The target is a BadM/Rrf2 family transcriptional regulator from Caulobacteraceae.

Target sequence: MSDSQRFPVAAHTLAYLAHKGAYSREQAVSSSVLAASIPTNPVVIRRMTTQLAKAGLVDTCSGVSGGTWLLKPAETIPLDQVLHAVHGCAHLGSAPPGADGCPVGQAIPKAVSGAMKAANAAATETLSKITVADLIRNI

Starting binder: QDKYSRQEIFEGLKKYFAGDADAAQEAVDQYYNSGLYENHPELADRASSPDEMADLILDQIEETYFE

The predicted pose of the binder on its target:
């Protein structure tokens, strides 16, 4: 599933930028270089960097010498922010709405929704303790 | 006979990429030259606008690569 790869690709992209010291336009890394590092399709990288830019984590410039660079120090970017930038709110999906007039059909989606909410919260909590800088600490 | 012209798709993609014509052109080229156009005729039926068509194309490019 393409959705299952968005977070790993985004985290890799930010870690790569941090490793290369790409914190300004002059240090920008091209989408082609980023795509080769993972590896992935350069169009996927461009979509990803667009989402990361909307979240305020990177900036981009277009053209032949264009590329992407970090807007914040890597140690200030927790991974839960990266997850939310590329997945939005519901990375484990949503429970179905349930059947009207069926007590079991109403109760089960509610119980499943509660479990999913707890699981998503636990994942967010875990990732909030890990920064992009942590990903490159041993390189 | 296509529901959306190449230019309509390009403009939707350019809007997605905040005016980056190079990114839009690369995505257009992948859609038409990689077999996605031929292999996914259903995308146009699902789209209600060129903007939605652009989003569906990007989804398909992403899905095809990670499969």
């Amino acid at each position: 599933m393409s959705d299952s790869q968005r977070f790993p690709v985004a985290a890799h992209t930010l870690a790569y930028l941090a490793h290369k010291g790409a914190y300004s336009r002059e240090q920008a890394v091209s989408s082609s270089v980023l795509a080769a590092s993972i590896p992935t399709n350069p169009v996927v990288i461009r979509r990803m960097t667009t989402q990361l830019a909307k979240a305020g984590l990177v900036d981009t410039c277009s053209g032949v010498s264009g590329g992407t660079w970090l807007l914040k120090p890597a140690e200030t970017i927790p991974l839960d922010q990266v997850l939310h930038a590329v997945h939005g709110c519901a990375h484990l999906g949503s429970a179905p709405p349930g059947a009207d007039g069926c007590p079991v059909g109403q109760a089960i989606p509610k119980a499943v929704s509660g479990a999913m909410k707890a699981a998503n919260a636990a994942a967010t909590e875990t990732l909030s303790k890990i920064t992009v800088a942590d990903l490159i600490r041993n390189i | 006979q296509d529901k959306y012209s190449r230019q309509e798709i390009f403009e939707g993609l350019k809007k997605y990429f905040a005016g980056d014509a190079d990114a839009a052109q690369e995505a257009v080229d992948q859609y038409y030259n990689s077999g996605l156009y031929e292999n996914h005729p259903e995308l146009a039926d699902r789209a209600s606008s060129p903007d939605e068509m652009a989003d569906l194309i990007l989804d398909q490019i992403e899905e095809t690569y990670f499969e």

Every structure and outcome here is computed, and none comes from a measurement.

## Mutant 1: Y16F, E26K

In silico, Y16F with E26K should sharply lower affinity. In the parent sequence, Y16 on binder helix 1 hydrogen-bonds to target R47 and rests against T50, while E26 on helix 2 forms a salt bridge with target R46. The mutant cannot be placed reliably. The missing hydroxyl and a lysine facing an arginine are both plausible causes.

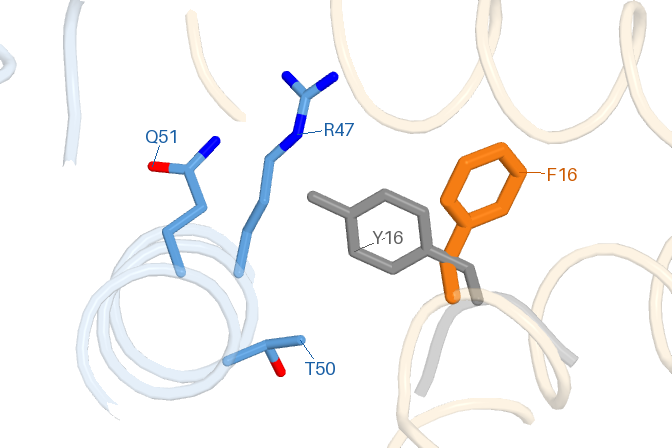
Y16F overlaid on the parent's pose, with the old side chain gray, the new one orange, and target R47, T50 and Q51 blue. Each close-up shows one of several predicted models, with close polar atoms joined by dashes; the text counts only contacts that most of the models share.

## Mutant 2: L58D

The L58D mutant is predicted to bind much less strongly. L58, on binder helix 4, lies against target R47, and with aspartate there no dependable binding mode emerges. An acid beside an arginine looks attractive, but arginine also has an aliphatic stem, which leucine probably suits better.

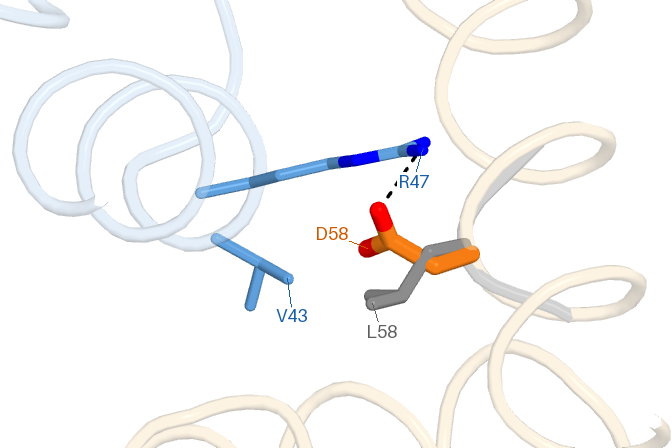
L58D beside target V43 and R47.

## Mutant 3: L58K

When L58K is introduced into the parent sequence, modelled binding declines steeply. The leucine against target R47 is again removed, and again the binder's placement is uncertain. Since either charge fails, I infer that the position needs nonpolar surface. L58 stays.

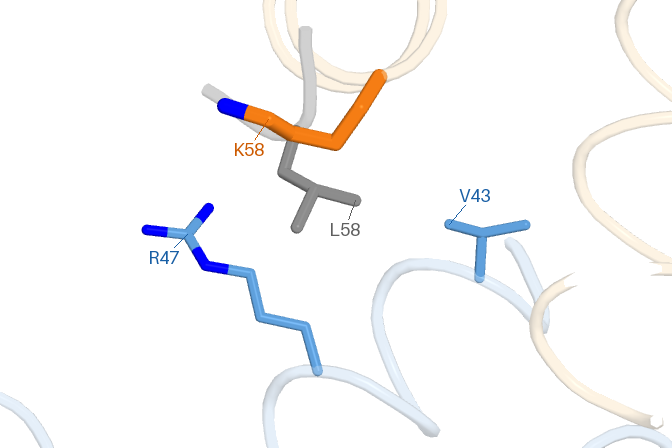
L58K beside target V43 and R47.

## Mutant 4: E26P

Grafting E26P onto the parent sequence is expected to loosen its grip. The glutamate contacts target V43 and pairs with R46, whereas proline only grazes V43. Beyond losing the salt bridge, the binder may suffer from having a residue with no backbone NH in helix 2.

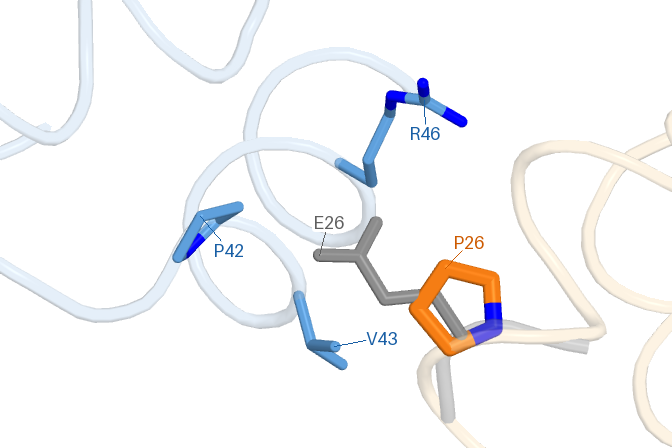
E26P near target P42, V43 and R46.

## Mutant 5: D20S, A23L

For the D20S and A23L mutant, predicted binding deteriorates badly. Both binder positions face target R46: D20 makes a salt bridge from a loop, and A23 sits against it from helix 2. The mutant gives no trustworthy complex, so I cannot tell whether lost charge or added bulk matters more.

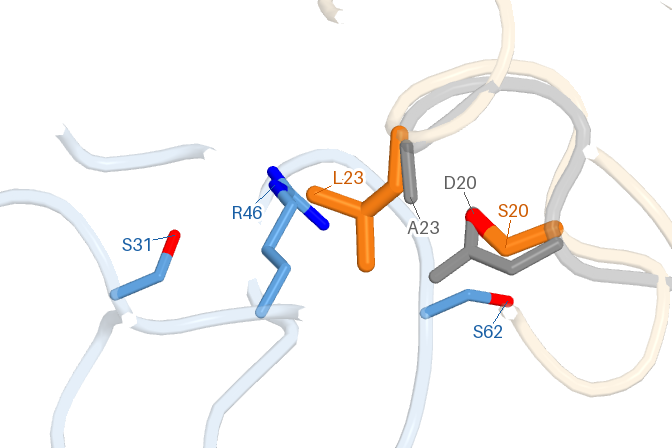
A23L and D20S overlaid on the parent's pose, with target S31, R46 and S62.

## Mutant 6: D55E, F66L

For D55E with F66L, the prediction is enhanced binding. In the binder's C-terminal loop, F66 touches target Q5 and T40, while leucine reaches Q5 and V44. On helix 4, E55 gives up the aspartate's salt bridge to target R47. Binder D59 also loses its bridge to target R6, and binder E62 its contact with target V44. A better aliphatic fit at 66 may outweigh these losses, though neither mutation is tested alone. Both enter the parent sequence.

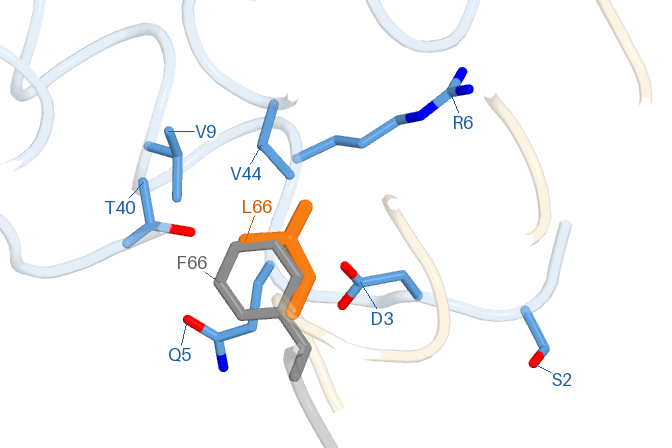
F66L among target residues including Q5, V9, T40 and V44.

## Mutant 7: Y16F, E62V

In silico, Y16F with E62V should greatly lower affinity. E62, on binder helix 4, bridges target R6 and R47, and binder Y16 hydrogen-bonds to that same R47. Neither replacement can make those polar interactions, which may be why no convincing complex forms. Their separate costs are unknown.

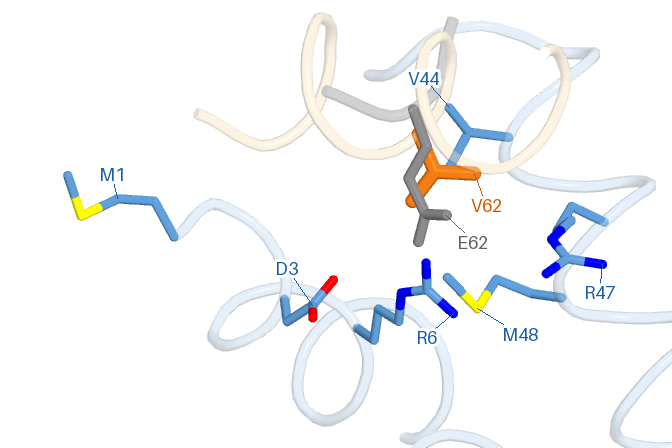
E62V with target residues including R6, V44 and R47.

## Mutant 8: D22Y

The D22Y mutant is predicted to bind more strongly. D22, on binder helix 2, hydrogen-bonds to the backbone of target G63; tyrosine instead spreads across R46, G63 and V64. Binder E26 gains packing against target R46, while binder D20 loses its salt bridge there. The ring's broad contact seems worth more than the polar interactions given up, and Y22 is carried forward.

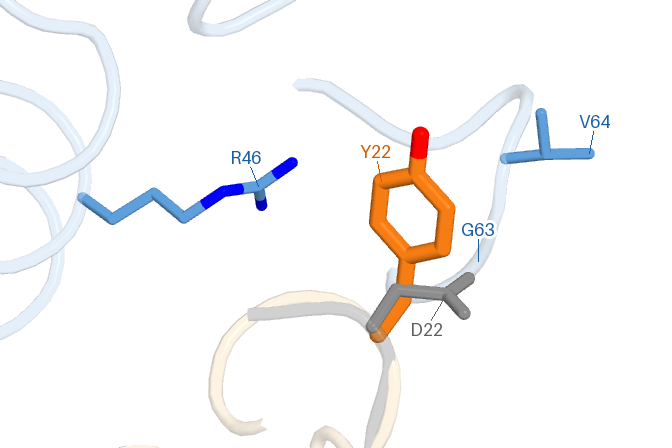
D22Y beside target R46, G63 and V64.

## Mutant 9: A23I, E63K

When A23I and E63K enter the parent sequence, computed binding declines. I23 touches target V43 as well as R46, and K63 on helix 4 settles against target S2. Binder D20 regains its bridge to R46, but binder Y22 and E26 both lose their hold on that arginine. I suspect the larger residue at 23 disrupts its neighbours' contacts, although K63 could contribute.

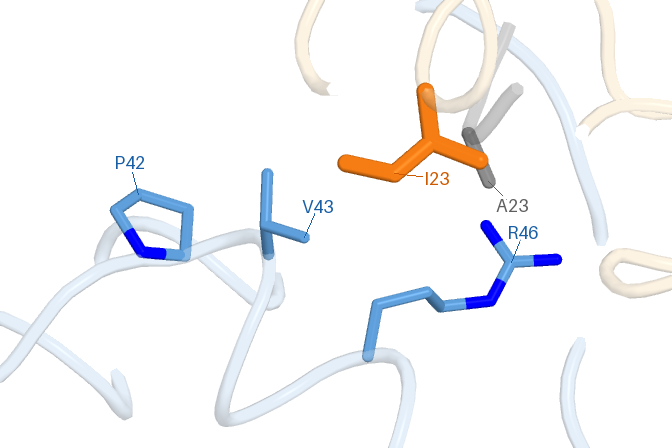
A23I near target P42, V43 and R46.

## Mutant 10: Y16R, Y22F

Grafting Y16R and Y22F onto the parent sequence leaves its predicted grip about the same. F22 covers the same target residues as tyrosine, suggesting that the ring is what counts. R16 loses the hydrogen bond to target R47, but binder F17 and E55 pick up contacts with that arginine, perhaps compensating. Neither mutation is kept.

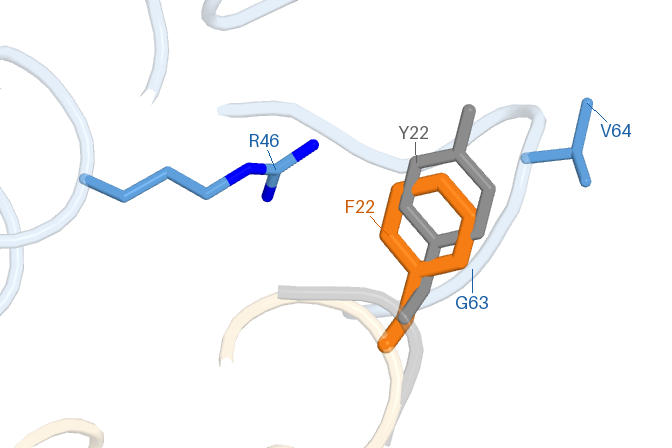
Y22F beside target R46, G63 and V64.

## Mutant 11: Y22N, Y65D

For the Y22N and Y65D mutant, binding is expected to deteriorate. N22 only brushes target G63, abandoning R46 and V64. On binder helix 4, D65 still hydrogen-bonds to target T40 but lacks the tyrosine's contact with N41, and binder L66 leaves target V44. Both mutations remove aromatic surface, and a restored bridge from binder D20 to target R46 apparently cannot make up for it.

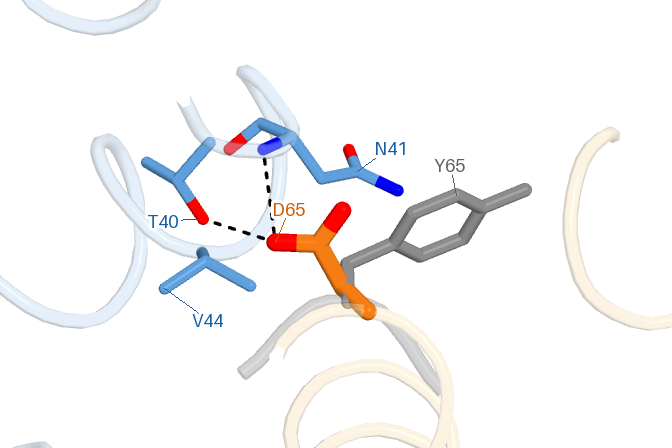
Y65D near target T40, N41 and V44.

## Mutant 12: D59H, L66V

For D59H with L66V, the prediction is greatly reduced binding. Histidine on binder helix 4 forfeits the aspartate's salt bridge to target R47. L66 in the current parent reaches target S2, Q5, V9 and V44, whereas the shorter valine keeps only Q5. Binder Y16 also comes away from target R47 and T50, so the damage appears widespread and cannot be assigned to one mutation.

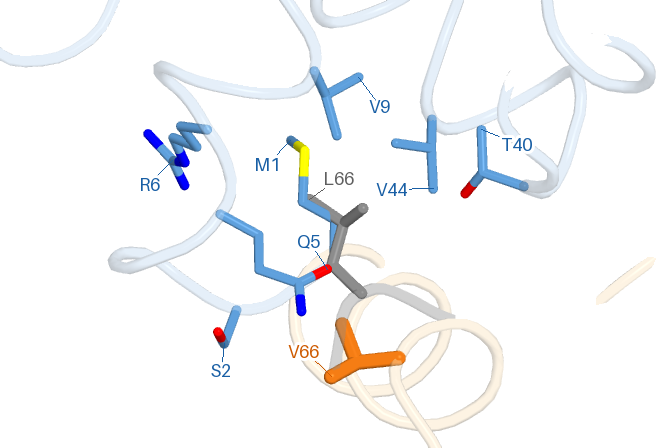
L66V among target residues including S2, Q5, V9 and V44.

## Mutant 13: F17Y

In silico, F17Y should lower affinity. Either ring on binder helix 1 lies against target R46, but with tyrosine, binder A23 loses target R46 and binder A27 loses target V43. Accommodating the hydroxyl may nudge helix 2 away from the surface.

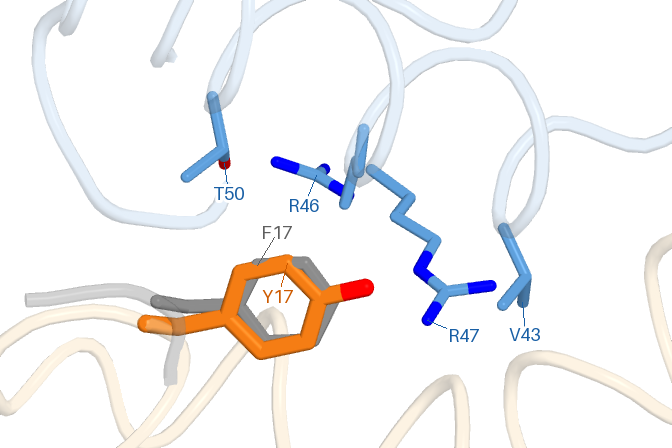
F17Y with target V43, R46, R47 and T50.

## Mutant 14: A27V

The A27V mutant is predicted to bind far less strongly. Alanine and valine both meet target V43 from binder helix 2, yet the backbone hydrogen bond between binder Y65 and target T40 disappears. Extra bulk at a close approach could shift the binder, though the contacts alone hardly explain so large an effect.

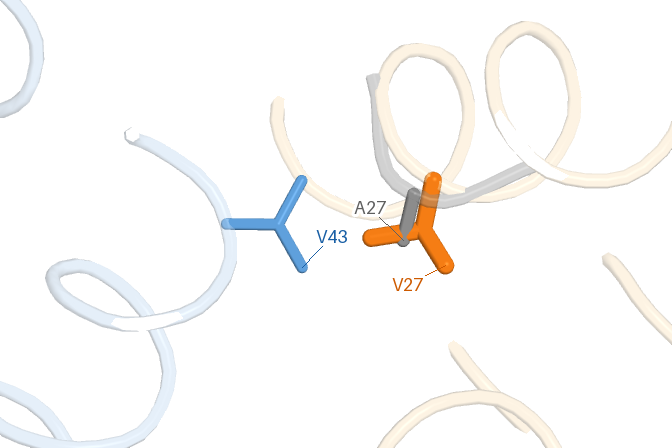
A27V beside target V43.

## Mutant 15: Q30V, E67Q

When Q30V and E67Q are introduced, modelled binding improves. Q30 on binder helix 2 hydrogen-bonds to target N41 and leans on V43, while valine merely skims them. The binder's terminal E67 grazes target S4 and Q5, and glutamine makes no lasting contact. These contacts do not explain the gain. Both mutations join the parent sequence.

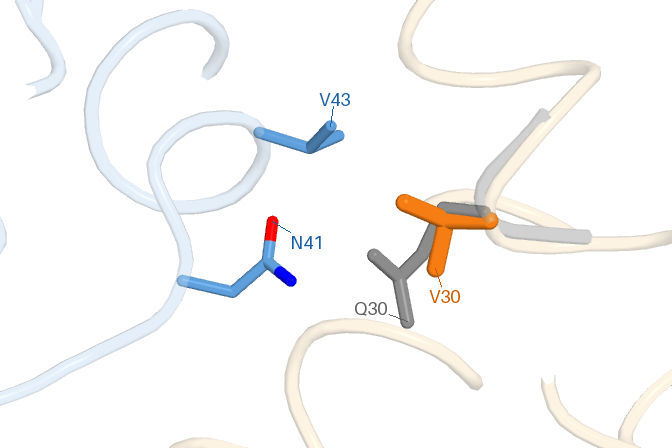
Q30V beside target N41 and V43.

## Mutant 16: L58Y, Y65F

Grafting L58Y and Y65F onto the parent sequence is expected to loosen its grip severely. F65 preserves the contacts with target T40 and N41. Y58 extends beyond target R47 to V43 and V44, while binder Y16 trades its hydrogen bond to R47 for a backbone one and leaves target T50. Binder D20 also leaves target S62. Crowding at 58 is the likelier cause, though it is not isolated.

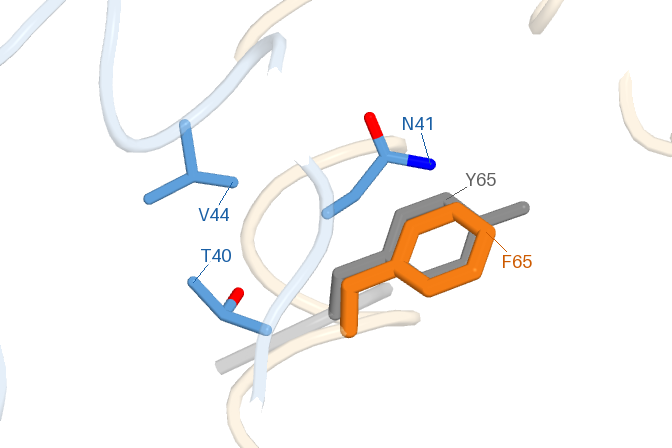
Y65F near target T40, N41 and V44.

## Mutant 17: A27F

For the A27F mutant, predicted binding deteriorates sharply. The ring reaches target R46 in addition to V43, but binder I61 loses V43, binder E26 loses its packing against R46, and binder Y65 its hydrogen bond to target T40. As with valine, a larger side chain here seems to pry helix 4 away. A27 stays.

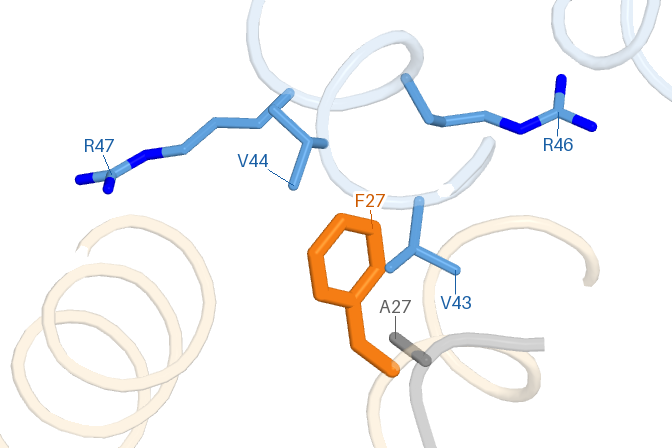
A27F with target V43, V44, R46 and R47.

## The resulting design

The best design is mutant 15, which carries D22Y, Q30V, D55E, F66L and E67Q. Its interface is modelled with confidence, and it is predicted to bind far better than the starting binder.

Final binder: QDKYSRQEIFEGLKKYFAGDAYAAQEAVDVYYNSGLYENHPELADRASSPDEMAELILDQIEETYLQ

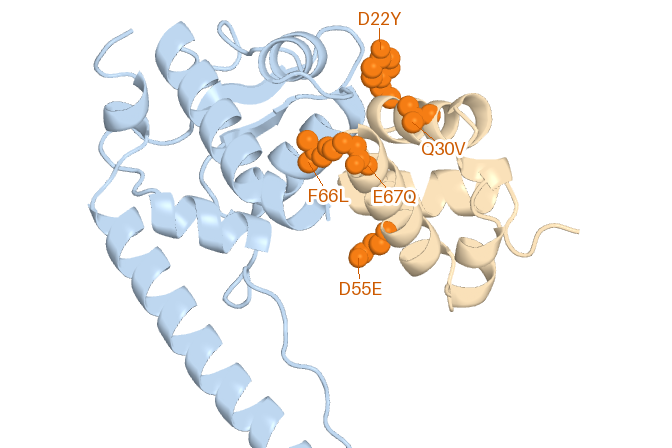
The final complex, with the target pale blue, the binder pale orange, and side chains that differ from the start as orange spheres.

## What this target wants

The predictions favor a binder that meets the target's arginines with both acids and nonpolar surface. Binder E26 pairs with target R46, which binder F17, A23 and an aromatic residue at 22 surround. Binder D59 and E62 pair with target R6 and R47, and binder L58 and Y16 flank R47. The evidence for binder positions 16, 23, 59 and 62 comes only from paired mutations, and in one pair Y16 gives way to arginine at no evident net cost.

Over target V43, the favored arrangement is alanine at binder position 27, with I61 alongside. Near the binder's C terminus, it is a ring at 65 against target N41, and leucine at 66 reaching target Q5, V9 and V44.

The predictions argue against charge at binder position 58, proline at 26, a hydroxyl on the ring at 17 and added bulk at 27. They probably also disfavor bulk at 23 or 58 and loss of the acids at 26, 59 or 62. A larger side chain is favored where it covers more of the target, as at 22, and disfavored where it appears to push its neighbours off the surface.